A surface built mostly from β-strands poses a mixed chemical problem: greasy side chains, charged side chains and exposed backbone lie close together, and a binder that covers them must make up for the water it displaces. The site on this target, an inclusion body protein from Oscillatoriales, was such a surface.

Target sequence: MSQLILFNTIKVLTVIDCETLLELYPNPSTSMSNPTSISQTNLNKTIYTVTKDIDTMTGKPGSELNIRTDVQDKDILNLIKWRVTSLSLDTDLEAEFYEVRAINCSESLIYSPRKVESGQSSYWLSIFIGSGKVIYDWKLKISDRFGNILGCLSSQ

Starting design, a minibinder of 72 residues: MKEKELRLFKESMETNLEEYGPEEFAEDFHDLIRMFKEALKEGDPPFGITLEDIEELEEHFERLMRRRRRRR

All structures and outcomes described here were computed predictions, and none was checked by experiment. The binder met the target with two helices and a loop. At each step, a script made substitutions in the running best, and the variant took its place only if it was predicted to bind better. Substituted residues always belong to the binder.

## Step 1: Glu5→Asp/Glu24→Phe

Glu5, in helix 1, rested against target Ile5, while Glu24, in helix 2, formed a salt bridge with target Lys11. Shortening one and making the other aromatic was predicted to impair binding. Asp5 had no stable partner, Phe24 only grazed Lys11, and binder Asp28 also lost its bridge to that lysine. Leaving the positive charge unpaired was a likely cost.

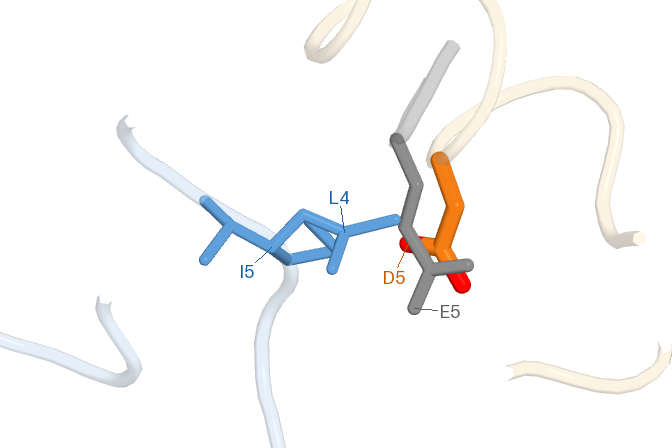
Glu5→Asp near target Leu4 and Ile5, with the old side chain in gray, the new one in orange and target residues in blue. Only one of the repeated predictions is pictured each time, with dashes for its possible hydrogen bonds; the description keeps to bonds found in a majority of the models.

## Step 2: Arg34→Ile/Met35→Gln

In helix 2, Arg34 touched target Val116, and Met35 lay across target Arg114, Leu125, Ser126 and Ile127. These substitutions were predicted to impair binding. Ile34 made no lasting contact, and the salt bridges from binder Asp28 to target Lys11 and binder Glu42 to target Arg114 disappeared. Gln35 kept most of methionine's neighbours, but its polar amide probably suited the leucine and isoleucine less well.

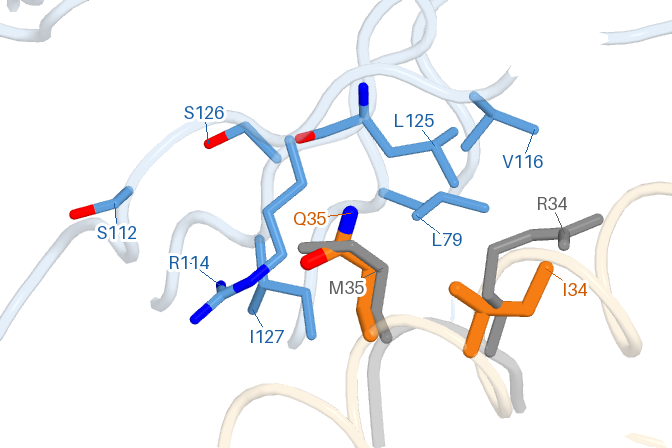
Met35→Gln and Arg34→Ile with target Arg114, Val116, Leu125 and Ile127.

## Step 3: Asp28→Asn/Arg34→Glu/Phe36→Gln

Asp28 hydrogen-bonded to target Thr9 and paired with target Lys11 and Lys81. Further along helix 2, Arg34 met target Val116, and Phe36 covered target Leu77 and Ile127. The combination was predicted to impair binding severely, and the binder could not be placed reliably. Neutralizing an acid, reversing a charge and removing a hydrophobic ring could each have contributed.

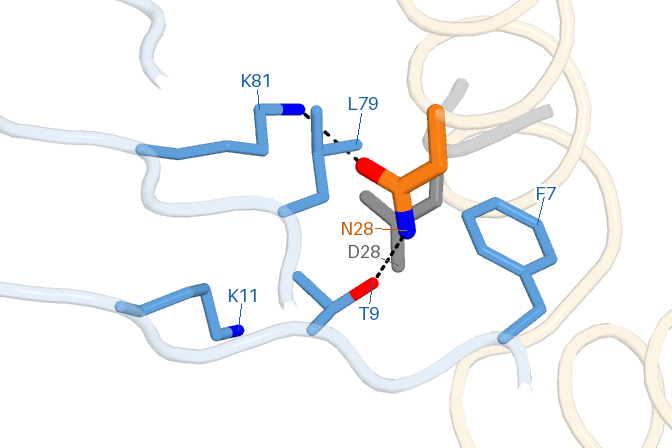
Asp28→Asn with target Thr9, Lys11 and Lys81.

## Step 4: Glu38→Val/Asp44→Asn

Glu38, in helix 2, leaned on target Arg114 without forming a salt bridge, and Asp44, in the loop, lay against target Tyr111. Replacing both acids was predicted to improve binding, and the variant became the running best. Val38 still touched Arg114, while Asn44 kept its packing and added a hydrogen bond from its backbone to Tyr111. Binder Glu5 slipped off target Ile5. The new bond may have helped, as may having fewer charges to strip of water.

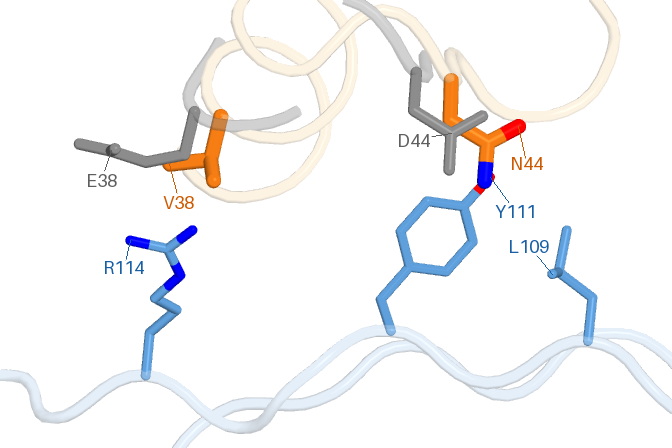
Asp44→Asn and Glu38→Val with target Tyr111 and Arg114.

## Step 5: Glu5→Ala/Glu42→Asp

Glu5 now only brushed target Leu6, whereas Glu42, in helix 2, held a salt bridge to target Arg114. Trimming both was predicted to impair binding. Ala5 scarcely reached target Ile5, Asp42 had no consistent partner, and binder Asn16 stopped packing against target Phe7. Aspartate keeps the charge but is one carbon shorter, which suggested that the bridge depended on reach.

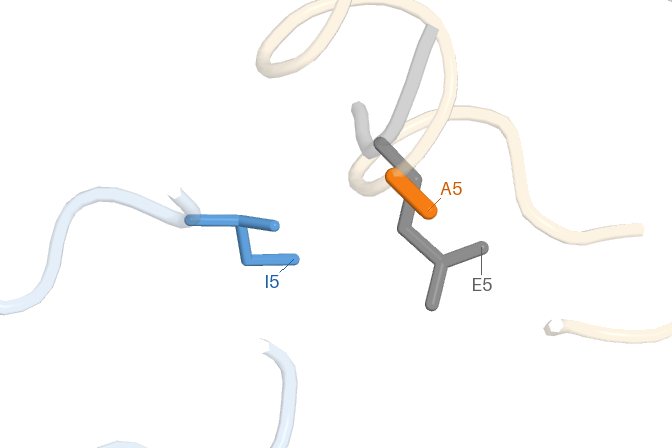
Glu5→Ala beside target Ile5.

## Step 6: Ser12→Asn/Asn16→His/Glu27→Ile

In helix 1, Ser12 hydrogen-bonded to the backbone of target Leu6 and Phe7, and Asn16 both bonded to and touched Phe7. Glu27, in helix 2, paired with target Lys81 and Arg83. Together the substitutions were predicted to impair binding. His16 preserved the old contacts, but Asn12 bonded to the backbone of target Ile5 instead, and Ile27 gave up both salt bridges. Either disruption could have been responsible.

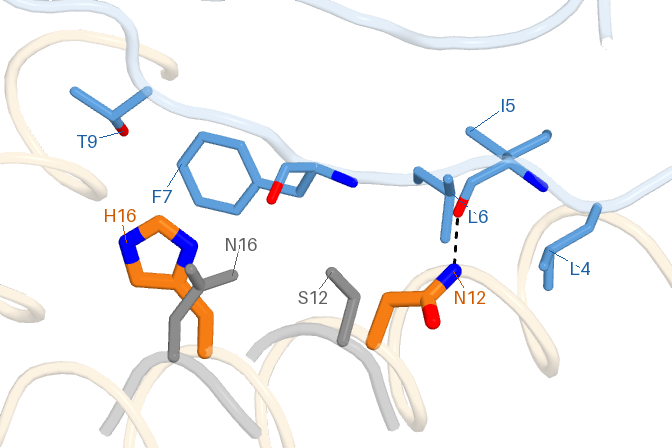
Ser12→Asn and Asn16→His along target Ile5, Leu6 and Phe7.

## Step 7: Leu8→Gln/Arg34→Met

Leu8, in helix 1, sat against target Leu4, and Arg34 against target Val116. Predicted binding was essentially unchanged, so the running best stayed. Gln8 still met Leu4, while Met34 only skimmed target Val116 and Leu125. Neither original side chain appeared essential.

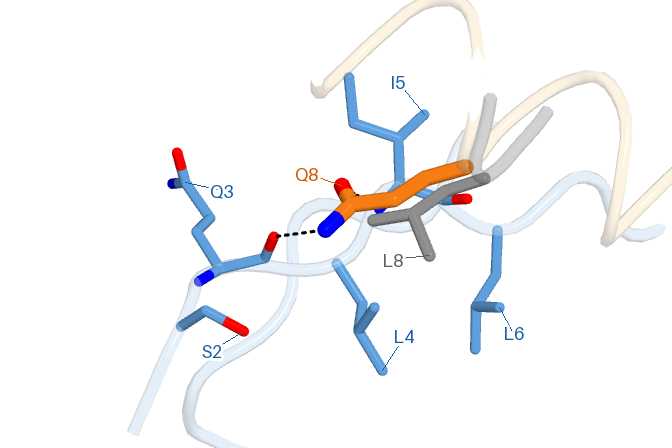
Leu8→Gln with target Gln3, Leu4 and Ile5.

## Step 8: Glu5→Gln/Asn16→Lys/Ala39→His

Glu5 had only a glancing contact with target Leu6, Asn16 packed against target Phe7 and bonded to its backbone, and Ala39, in helix 2, touched target Tyr111. This trio was predicted to improve binding and was carried forward.

Gln5 hydrogen-bonded to target Gln3 and rested on target Ile5. Lys16 kept only the packing against Phe7, and His39 stayed on Tyr111, although binder Asn44 lost its hydrogen bond there. Binder Phe9 and Phe47 gained contact with target Ile5, and binder Met13 with target Phe7. Fuller coverage of this hydrophobic strand was a plausible benefit, but no single substitution could be credited.

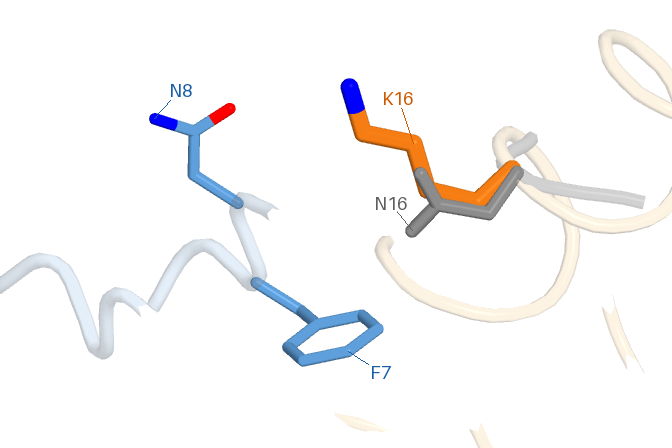
Asn16→Lys beside target Phe7 and Asn8.

## Step 9: Phe9→Tyr/Asp28→His/Asp31→Tyr

Phe9, in helix 1, nestled among target Ile5, Phe7 and Leu77. In helix 2, Asp28 bridged target Lys11 and Lys81, while Asp31 paired with Lys81, hydrogen-bonded to target Tyr123 and touched target Leu125. The change was predicted to impair binding greatly, leaving no trustworthy model of the complex. Exchanging two small acids for rings beside the lysines seemed a likely cause, though the hydroxyl added at binder position 9 may also have mattered.

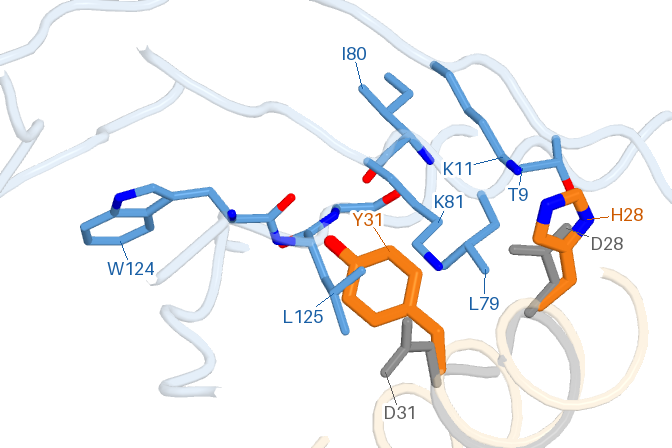
Asp31→Tyr and Asp28→His, laid onto the earlier design's pose, with target Thr9, Lys11, Lys81 and Leu125.

## Step 10: Glu24→Arg/His39→Lys

Glu24 was paired with target Lys11, and His39 lay on target Tyr111. Introducing two positive side chains was predicted to impair binding. Arg24 sat close to Lys11, where repulsion was likely, and Lys39 traded the tyrosine for a hydrogen bond to the backbone of target Ile110. Binder Lys16 and Tyr20 gained hydrogen bonds, but binder Ser12, Met13 and Arg34 lost contacts. The extra bonds apparently did not cover these costs.

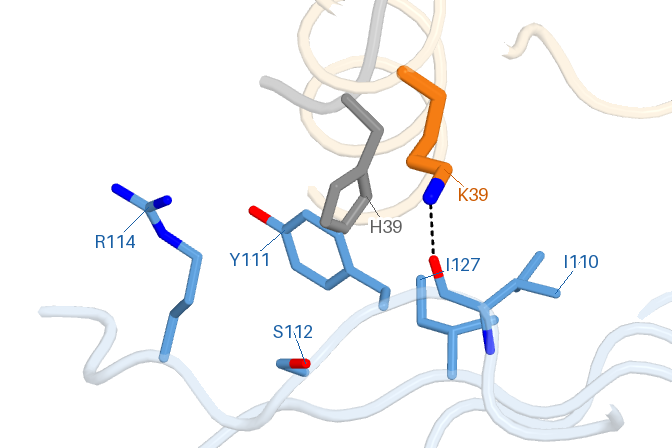
His39→Lys with target Ile110, Tyr111 and Ser112.

## Step 11: Phe9→Val/Lys16→Asp

Phe9 spanned target Ile5, Phe7 and Leu77, and Lys16 also lay against Phe7. The smaller replacements were predicted to impair binding. Val9 reached only target Leu6, Asp16 hardly met Phe7, and binder Ser12 and Met13 lost contacts with the same strand. Helix 1 had probably lost bulk that helped seat it.

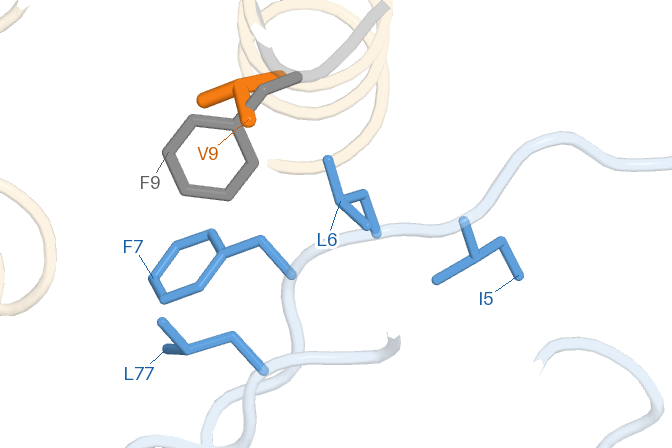
Phe9→Val with target Ile5, Leu6, Phe7 and Leu77.

## Step 12: Leu8→Ala/Lys16→Asn/Met35→Ala

Leu8 touched target Leu4, Lys16 touched target Phe7, and Met35 stretched over target Arg114, Leu125 and Ile127. This set was predicted to impair binding. Ala8 kept its contact and Asn16 recovered its bond to the Phe7 backbone, but Ala35 retained only Ile127. Lost methionine packing was the simplest explanation, consistent with step 2.

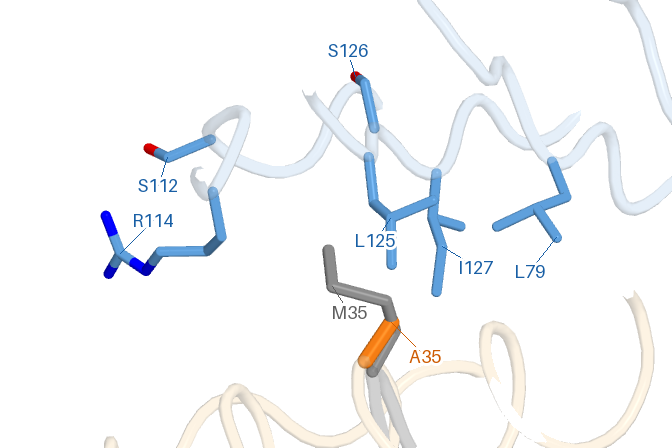
Met35→Ala with target Arg114, Leu125 and Ile127.

## Step 13: Leu8→Gly/Lys16→Leu/Asp31→Tyr

Leu8 and Lys16 rested on target Leu4 and Phe7, respectively, while Asp31 engaged target Lys81, Tyr123 and Leu125. The substitutions were predicted to impair binding sharply, and no dependable bound arrangement emerged. Asp31→Tyr was shared with step 9, which cast suspicion on the loss of that acid, although it was not tested alone.

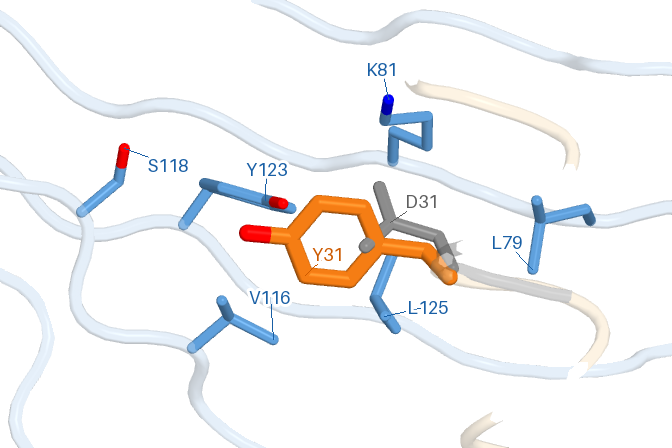
Asp31→Tyr, laid onto the earlier design's pose, with target Lys81, Tyr123 and Leu125.

## Step 14: Phe9→Asp/Phe47→Tyr

Phe9 contacted target Ile5, Phe7 and Leu77, and Phe47 reached from the loop to target Ile5, Asp75, Leu77 and Ile129. Making both more polar was predicted to impair binding by a wide margin. Asp9 left the cluster, touching target Leu4 and forming a backbone-to-backbone hydrogen bond with Ile5, while Tyr47 kept only Ile129. Binder Gln5, Leu8 and Met13 also lost packing. The hydrophobic patch probably offered polar groups little in exchange for water.

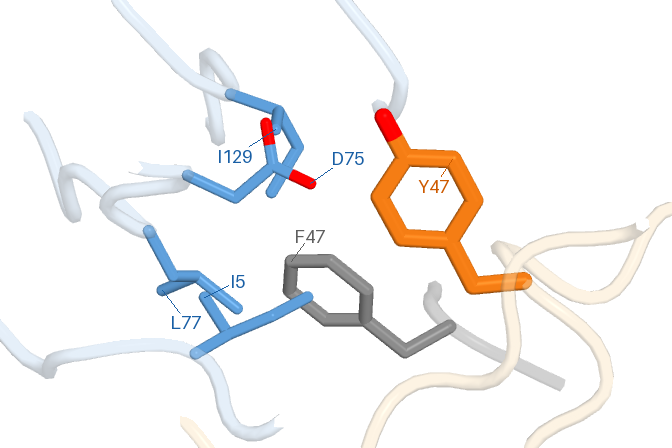
Phe47→Tyr with target Ile5, Asp75, Leu77 and Ile129.

## Step 15: Leu8→Gly/Phe47→Met

Leu8 lay against target Leu4, and Phe47 against target Ile5, Asp75, Leu77 and Ile129. The pair was predicted to improve binding and entered the running best. Gly8 merely brushed Leu4 and Ile5, Met47 kept Ile5 and Leu77, and binder Gln5 no longer packed against Ile5. The thinner contacts did not explain the gain, and glycine usually destabilizes a helix. Flexible methionine may simply have fitted the patch more comfortably.

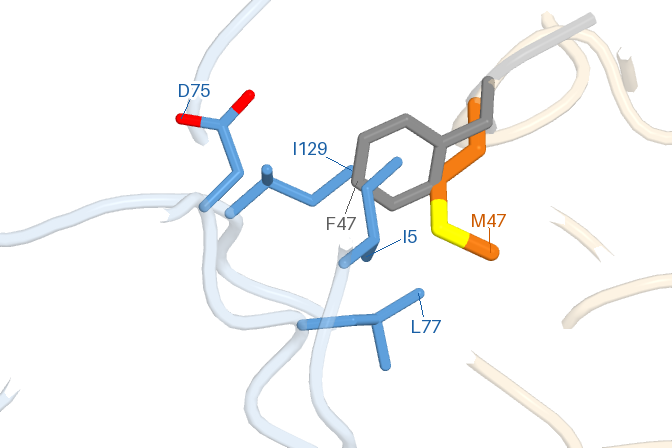
Phe47→Met with target Ile5, Asp75, Leu77 and Ile129.

## Step 16: Phe36→Met/His39→Phe

Phe36 covered target Leu77 and Ile127, and His39 touched target Tyr111 and Ser112. Replacing them was predicted to impair binding. Met36 found no stable contact, while Phe39 met target Tyr111 and Arg114. Binder Val38 lost its contact with that arginine, and helix 1 gained some contacts and shed others. Together with step 3, this suggested that the ring at position 36 was useful.

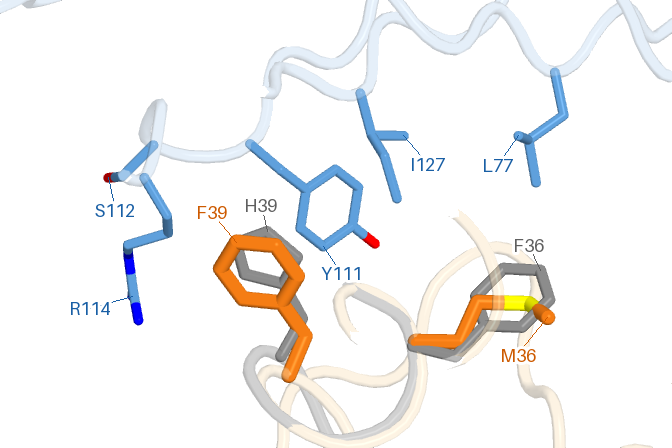
His39→Phe and Phe36→Met with target Leu77, Tyr111, Arg114 and Ile127.

## Step 17: Gln5→His/His39→Ala

Gln5 hydrogen-bonded to the backbone of target Gln3, and His39 lay over target Tyr111 and Ser112. These substitutions were predicted to impair binding. His5 exchanged the bond for packing against target Ile5, and Ala39 kept only Tyr111. Binder Asn44 and Met47 gained contacts, while binder Ser12 and Met13 lost packing. The missing bond, the smaller side chain or a looser helix 1 could have accounted for the result.

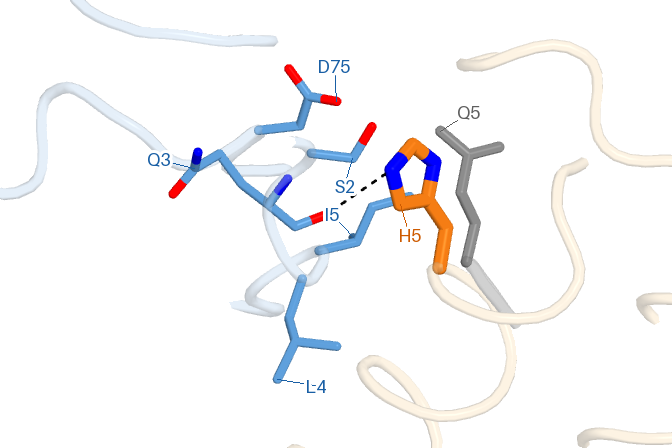
Gln5→His with target Gln3, Leu4 and Ile5.

## The final design and what the site favored

The overall best was the design from step 15, carrying Glu5→Gln/Leu8→Gly/Asn16→Lys/Glu38→Val/Ala39→His/Asp44→Asn/Phe47→Met. Together these were predicted to improve binding greatly over the start, and the interface was modelled with confidence.

Final sequence: MKEKQLRGFKESMETKLEEYGPEEFAEDFHDLIRMFKVHLKEGNPPMGITLEDIEELEEHFERLMRRRRRRR

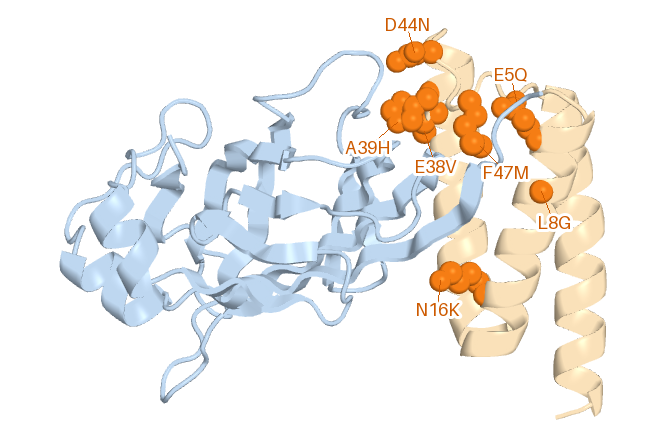
The whole final complex, with the target in pale blue, the binder in pale orange and the side chains that differ from the start as orange spheres.

Because substitutions always came in groups, preferences at single positions remained inferences. The predictions favored substantial nonpolar side chains over the target's hydrophobic strands: binder Phe9 against target Ile5, Phe7 and Leu77, binder Met35 across target Leu125 and Ile127, and binder Phe36 on target Leu77 and Ile127. Binder Met13, Leu32 and Met47 completed that cover.

Beside it, they favored acids able to reach the target's positive charges: binder Glu24, Asp28 and Asp31 at target Lys11 and Lys81, and binder Glu42 at target Arg114. Small, polar Ser12 on the binder suited the exposed backbone of target Phe7. Around the rim, the favored binder had neutral Gln5, Val38 and Asn44 in place of acids that had formed no salt bridge to the target, along with Lys16 on target Phe7 and His39 on target Tyr111. Binder positions 8 and 34 appeared more tolerant.

The predictions argued against shrinking the side chains at binder positions 9 and 35, bringing polar groups onto the hydrophobic patch, and removing, shortening or reversing the charge of the acids that paired with the target's lysines and arginine.